# Reworking an Antibody Interface on a REPA_OB_2 Domain

The target is the REPA_OB_2 domain-containing protein from Spiruromorpha, and the binder is an antibody Fv.

Target sequence: MSGEVVRPTSISQLLPNMKSVNLTFIVLDVGQSRRTPQGHDVRTIRVADPTGSVLMGVWNDVGDKICSGDIWRLRHHGHQLIKL

Starting antibody: VH: DVQLQESGPSLVKPSQTLSLTCSVTGDSLTMNLISWIRKFPGNRLEYMGYVFTSDIKNYNPSLKSRISITRDTSKNQYYLDLNSVTTEDTATYYCANNGLLYWGQGTLVTVSA VL: DIVLTQSPATLSVTPGNSVSLSCRASQSIGFRLHWYQQKSHESPRLLIKYASELESGIPSRFSGSGSGTDFTLSINSVETEDFGMYFCQQRLVSPLTFGGGTKLEIK

Every structure and every ranking below was computed, and none has been tested by experiment. HC and LC mark the antibody's heavy and light chains, each numbered sequentially; residues with neither label belong to the target.

## CDR-H3, CDR-H1, CDR-H2 and LC Tyr50

The first mutant combined HC Asn98→Val in CDR-H3 with LC Tyr50→Asp in CDR-L2. It ranked lower than the parent, here the starting antibody, which was kept. HC Val98 still rested on Ile26 and Gly69, as Asn98 had. LC Tyr50 had lain against Lys65 and Cys67 and hydrogen-bonded to Asp70 and to the backbone of Lys65; Asp50 had only a salt bridge with Lys83. The larger change was thus at LC 50, but the pairing leaves the cause open.

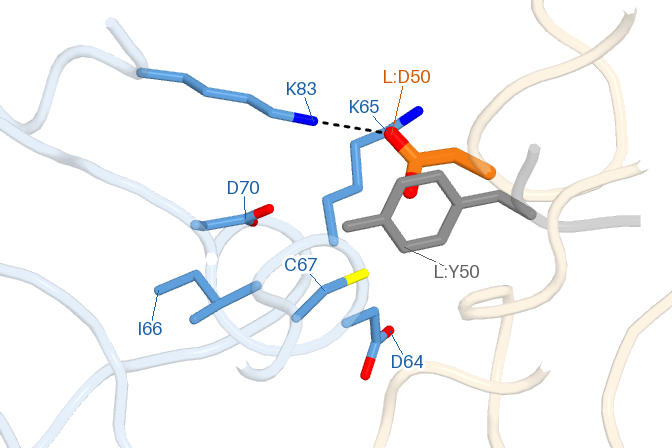
LC Tyr50→Asp, with the old side chain in gray, the new one in orange and target residues, including Lys65, Cys67, Asp70 and Lys83, in blue. Throughout, dashed lines are the polar contacts of just the one model drawn; the text counts only contacts that most of the models share.

In the next mutant, HC Leu33→Asn in CDR-H1 was the only edit. The modelled interface came out level with the parent's, and the edit was not carried forward. Leu33 had packed against Ile26, whereas Asn33 made only light contact with Ile26 and Leu28. Elsewhere, HC Tyr50 and HC Asn58 each gained a hydrogen bond to Asp29, and HC Phe52 reached Leu28. These gains may have offset the lost hydrophobic packing.

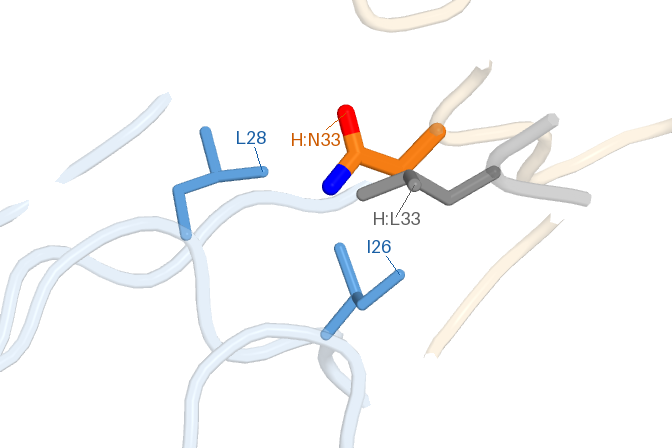
HC Leu33→Asn beside Ile26 and Leu28.

HC Phe52→Val in CDR-H2 was then paired with LC Tyr50→Glu. Predicted binding was essentially unchanged, and the parent stayed. HC Phe52 had covered Ile26, Ala48 and Asp49; the smaller Val52 kept only Asp49. LC Glu50, like Asp50 before it, gave up the tyrosine's contacts for a salt bridge with Lys83, and it also sat near the like-charged Asp70. Small gains appeared nearby, such as HC Tyr50 against Ile26. Since this mutant held level, losing LC Tyr50's contacts does not by itself account for the first mutant's lower rank, unless the HC edit compensated here.

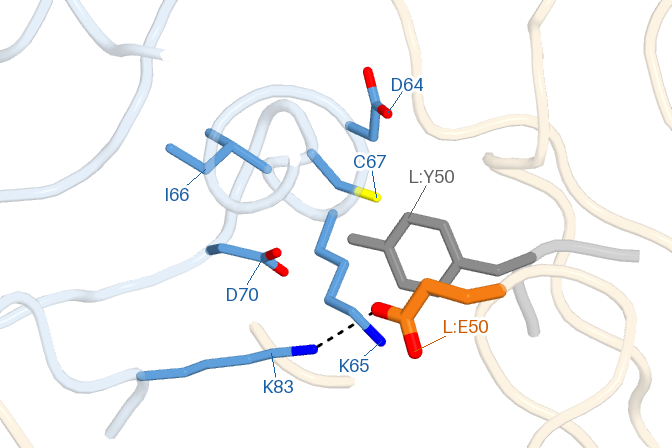
LC Tyr50→Glu near Lys65, Cys67, Asp70 and Lys83.

## HC Met31 in CDR-H1

HC Met31→Asn was combined with LC Arg91→Ala in CDR-L3. The pair was predicted to impair binding, so neither edit was kept. Met31 had packed against Thr24, Phe25, Asp49, Pro50 and Ile71, but Asn31 touched this area only lightly. LC Ala91 kept the arginine's one contact, with Cys67. A likely reason is that asparagine, being shorter and polar, filled the mostly hydrophobic patch poorly, although the LC edit may have contributed.

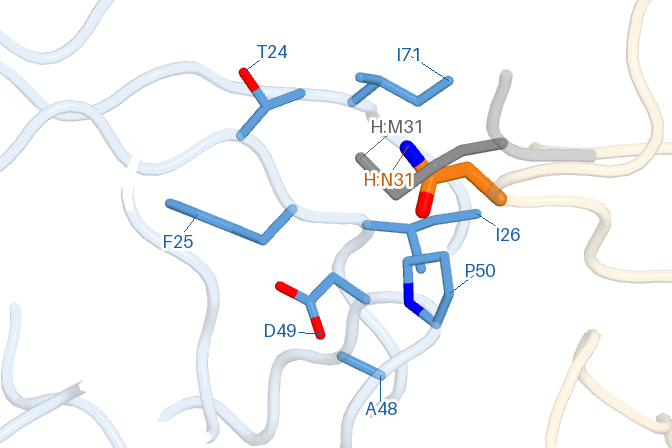
HC Met31→Asn beside Thr24, Phe25, Asp49, Pro50 and Ile71.

The same position was then changed to an aromatic residue, HC Met31→Phe, together with LC Val93→Ser in CDR-L3. This mutant ranked about equal to the parent, which was retained. Phe31 preserved all five of methionine's contacts, and residue 93 had no steady target contact before or after. The result suggests that a large hydrophobic side chain suits position 31, whether or not it is aromatic.

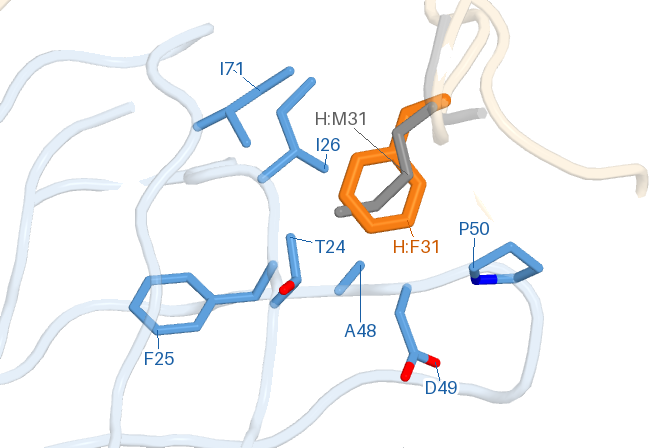
HC Met31→Phe beside Thr24, Phe25, Asp49, Pro50 and Ile71.

## CDR-L3, CDR-H2 and CDR-L1

LC Leu92→Gly was made alone. The edit was predicted to stabilize the complex, and it became part of the new parent. Leu92 had made only a glancing contact with Val30, and so did Gly92. The changes lay next door: LC Arg91 gained a salt bridge with Asp70 and a backbone-to-backbone hydrogen bond with Ser68, while LC Phe31 came to rest on Lys65. Removing the bulky leucine side chain may have let Arg91 settle into these contacts.

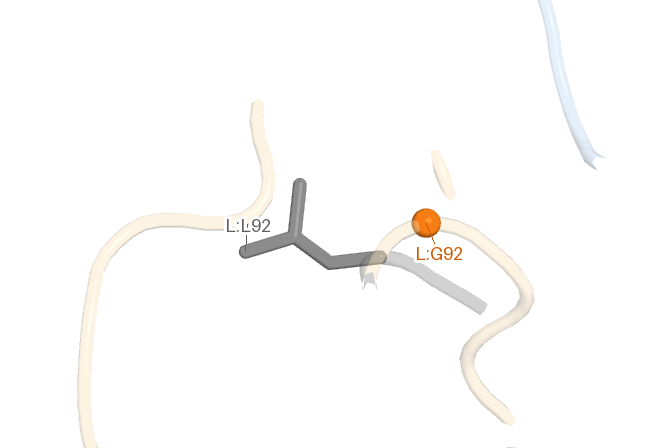
LC Leu92→Gly, where no target residue lies close enough to be drawn.

On that parent, HC Ile56→Ala was joined by LC Arg32→Lys in CDR-L1. The modelled interface improved again, and both edits were carried forward. HC Ile56 had packed against Leu28, which Ala56 met only lightly. LC Lys32 kept the arginine's contacts, including hydrogen bonds to the backbones of Gly63 and Ile66, and it remained close to the like-charged Arg43. HC Tyr50 now hydrogen-bonded to both Asp29 and Arg46, while LC Glu53 lost its salt bridge with Lys65. The smaller alanine may have made room for HC Tyr50, but the two edits were not separated.

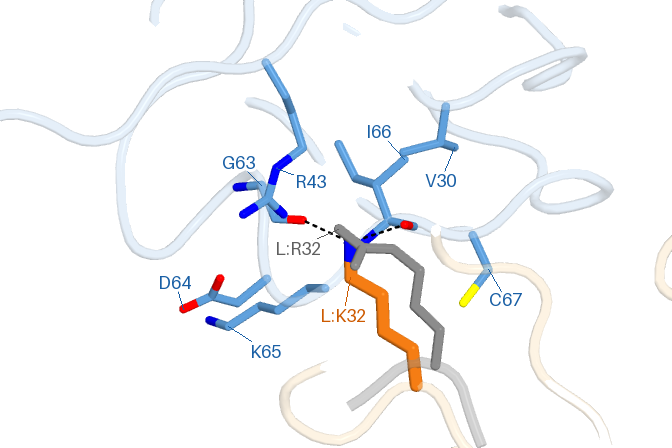
LC Arg32→Lys near Arg43, Gly63, Asp64, Ile66 and Cys67.

## CDR-H3 and HC Tyr50

HC Asn98→Arg was tested with LC Val93→Ser. The mutant ranked lower, and the parent stood. Arg98 made more contacts than Asn98, lying against Gly69 and Ile71 as well as Ile26. LC Ser93 kept a light touch on Gln32 but lost one on Val30. Meanwhile LC Arg91 lost its hydrogen bonds to Ser68, and LC Gln27 lost one to Gln32. Those losses on the light chain plausibly outweighed the extra contacts at HC 98.

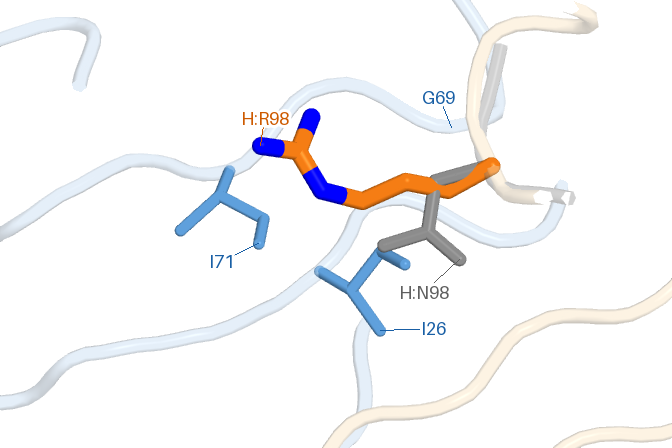
HC Asn98→Arg beside Ile26, Gly69 and Ile71.

HC Tyr50→Pro in CDR-H2 was paired with HC Gly99→Thr in CDR-H3. This mutant was predicted to destabilize the complex strongly, and it was dropped. Tyr50 had packed against Leu28 and Asp29 and hydrogen-bonded to Asp29 and Arg46; Pro50 had no steady target contact. Residue 99 changed little, from light contact with Ser68 and Gly69 to Gly69 alone. Proline's side chain has neither an aromatic ring nor a polar group to replace what tyrosine supplied, which probably explains much of the fall.

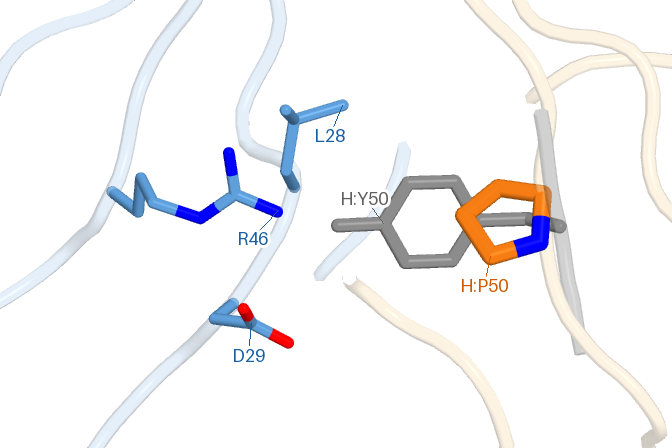
HC Tyr50→Pro near Leu28, Asp29 and Arg46.

## CDR-L3 from LC Arg91 to LC Val93

LC Arg91→Tyr and its neighbour LC Gly92→Arg were changed together. The modelled interface deteriorated sharply, and the parent was kept. Arg91 had packed against Cys67, formed a salt bridge with Asp70 and hydrogen-bonded to Ser68 through both its backbone and its side chain. Tyr91 retained only Cys67. Arg92 touched Val30 lightly, having lost glycine's faint contacts with Ile66 and Cys67. Tyrosine carries no positive charge to pair with Asp70, a probable part of the loss.

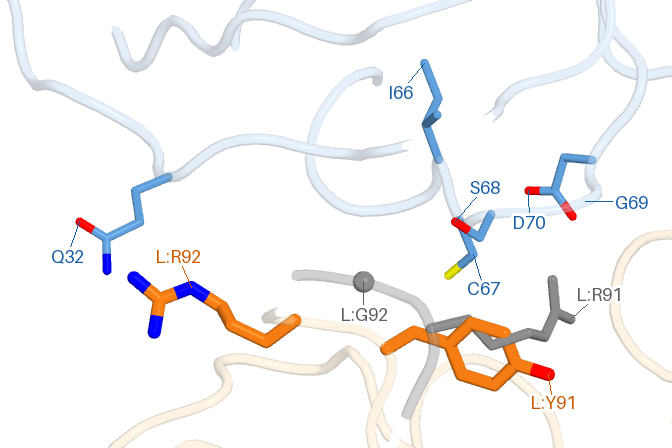
LC Arg91→Tyr and LC Gly92→Arg near Gln32, Cys67, Ser68 and Asp70.

HC Phe52→Tyr was next combined with LC Arg91→Lys. Binding was predicted to be impaired, and neither edit was adopted. HC Tyr52 matched phenylalanine's contacts with Ile26, Leu28, Ala48 and Asp49. LC Lys91, however, kept only Cys67, losing both the salt bridge and the hydrogen bonds to Ser68. Positive charge alone was apparently not enough at LC 91, though the HC edit also remains in question.

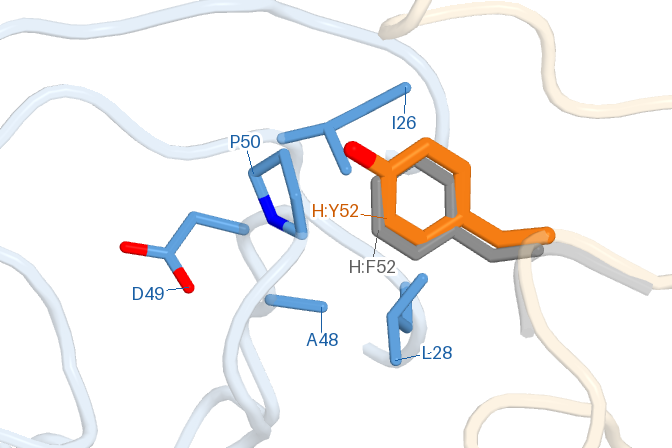
HC Phe52→Tyr beside Ile26, Leu28, Ala48 and Asp49.

LC Gly92→Leu, which restored the starting residue, came with LC Val93→Ser. The mutant fell below the parent, and glycine stayed. Leu92 touched only Val30, and Ser93 lost valine's light contacts with Val30 and Gln32. LC Arg91 again lost its backbone-to-backbone hydrogen bond with Ser68. This is consistent with a bulky residue at 92 disturbing Arg91, but the edit at 93 prevents a firm assignment.

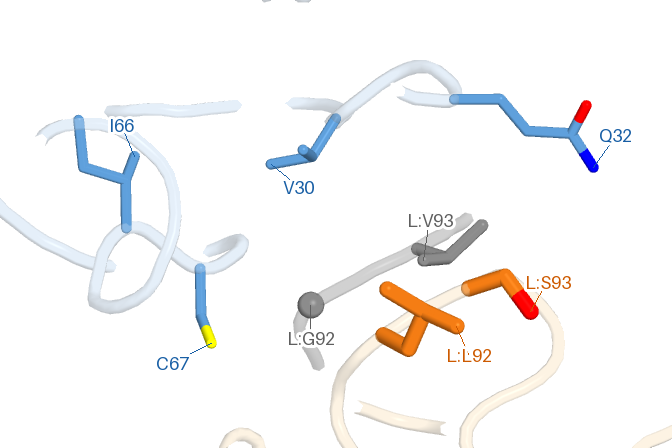
LC Gly92→Leu and LC Val93→Ser near Val30, Gln32, Ile66 and Cys67.

HC Lys57→Pro in CDR-H2 was tried with LC Arg91→Tyr. A large drop in predicted binding followed, and the parent remained. The backbone of HC Lys57 had hydrogen-bonded to Arg46, while Pro57 had no steady target contact. LC Tyr91 once more kept Cys67 and lost Ser68 and Asp70. Proline's backbone is less able to hydrogen-bond than lysine's, so both edits may have done harm.

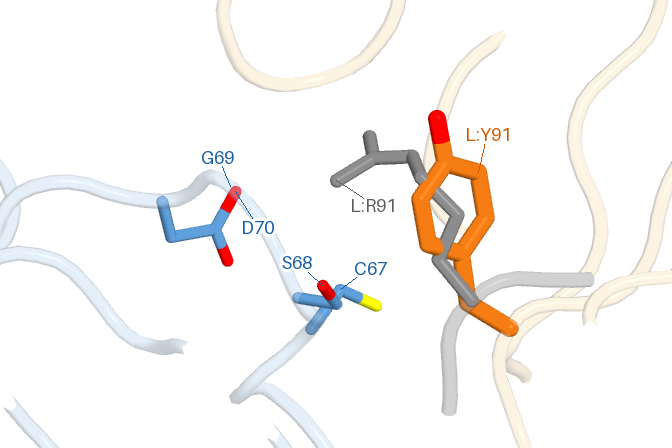
LC Arg91→Tyr near Cys67, Ser68, Gly69 and Asp70.

## LC Ser94 and HC Tyr50

LC Ser94→Arg was a single edit. It ranked lower than the parent and was not carried forward. Ser94 had packed against Asp29 and hydrogen-bonded to the backbone of Val30 through both its side chain and its own backbone. Arg94 replaced all of this with a salt bridge to Asp29. The new charge pairing evidently did not repay the lost contacts in the model.

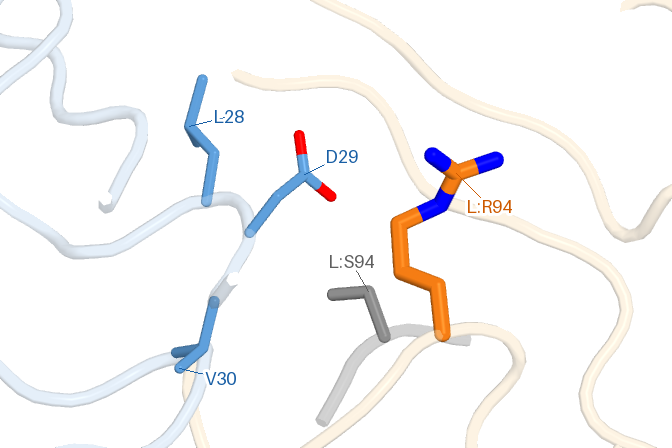
LC Ser94→Arg near Leu28, Asp29 and Val30.

HC Tyr50→Leu was paired with LC Val93→Ile. The complex was predicted to be destabilized, and the parent was retained. Leu50 only brushed Leu28 and Ser68, and the tyrosine's hydrogen bonds to Asp29 and Arg46 disappeared. LC Ile93 kept a light contact with Val30 but not Gln32. Leucine is hydrophobic but cannot hydrogen-bond through its side chain, which may be why it was a poor substitute beside two charged residues.

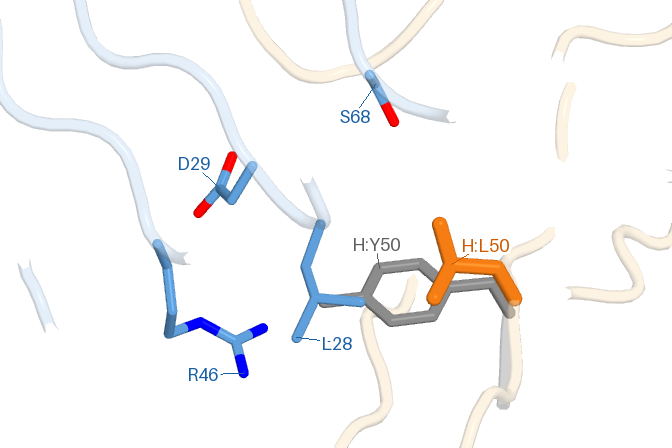
HC Tyr50→Leu near Leu28, Asp29, Arg46 and Ser68.

## CDR-L1 and the End of CDR-L3

LC Gly30→Ser in CDR-L1 was combined with LC Leu96→Pro in CDR-L3. The pair ranked higher than the parent, and both edits were kept. Gly30 had no steady target contact, whereas Ser30 packed against Asp64 and hydrogen-bonded to it. Residue 96 touched Ser68 lightly before and after, and the backbone of LC Arg91 gained a further hydrogen bond to Ser68. A small polar side chain facing a charged residue is a reasonable source of the gain, though proline's share is unknown.

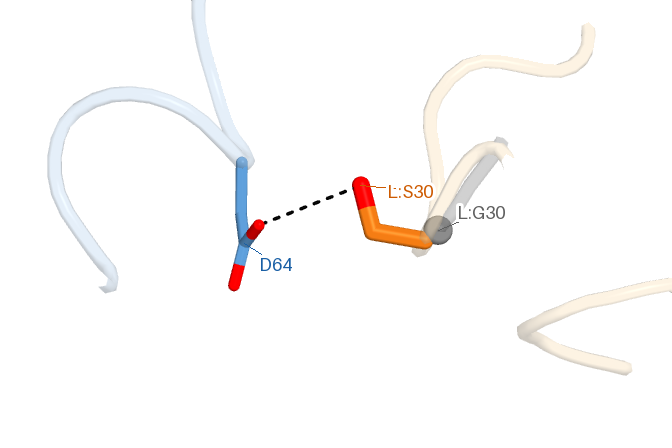
LC Gly30→Ser beside Asp64.

## The Final Complex

This last mutant was the best overall. It differed from the starting antibody by HC Ile56→Ala and by LC Gly30→Ser, Arg32→Lys, Leu92→Gly and Leu96→Pro. It ranked far above the start, with a confidently modelled interface.

Final antibody: VH: DVQLQESGPSLVKPSQTLSLTCSVTGDSLTMNLISWIRKFPGNRLEYMGYVFTSDAKNYNPSLKSRISITRDTSKNQYYLDLNSVTTEDTATYYCANNGLLYWGQGTLVTVSA VL: DIVLTQSPATLSVTPGNSVSLSCRASQSISFKLHWYQQKSHESPRLLIKYASELESGIPSRFSGSGSGTDFTLSINSVETEDFGMYFCQQRGVSPPTFGGGTKLEIK

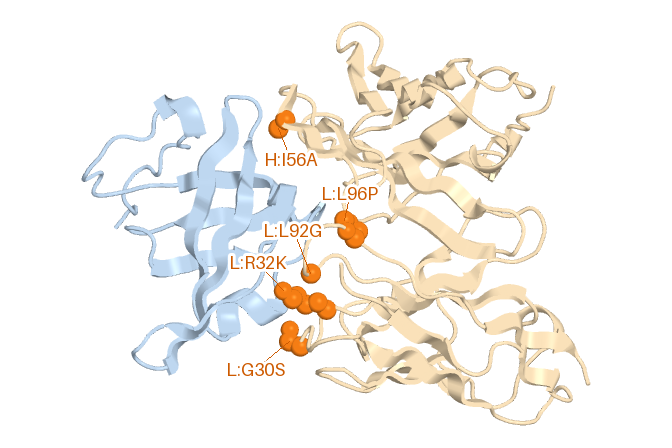
The whole final complex, with the target in pale blue, the antibody in pale orange and the side chains that differ from the start as orange spheres.

## What This Target Wants from a Binder

On the heavy chain, the predictions favor a large hydrophobic residue at 31, against the patch around Phe25 and Pro50, and a tyrosine at 50, which can both pack and hydrogen-bond beside Asp29 and Arg46. Alanine at 56 appeared in a favorable pair. Position 33 tolerated both leucine and asparagine. Phenylalanine at 52 gave broad contact, but its replacements never isolated its value, and the same is true of asparagine at 98.

On the light chain, arginine at 91 made the richest set of contacts, with Cys67, Ser68 and Asp70. Alanine, lysine and tyrosine there all ranked lower, though always with a second edit. Glycine at 92 improved the model on its own, and serine at 94 outranked arginine in a clean comparison. Serine at 30 and lysine at 32 came with gains, each in a pair. Tyrosine at 50 made many contacts, yet its acidic replacements gave mixed results, and the edits at 93 settled nothing.

The predictions advise against proline at HC 50 or 57, a small polar residue at HC 31, and bulk at LC 92. They also caution against counting contacts alone: a new salt bridge or a larger side chain did not reliably make up for hydrogen bonds lost elsewhere.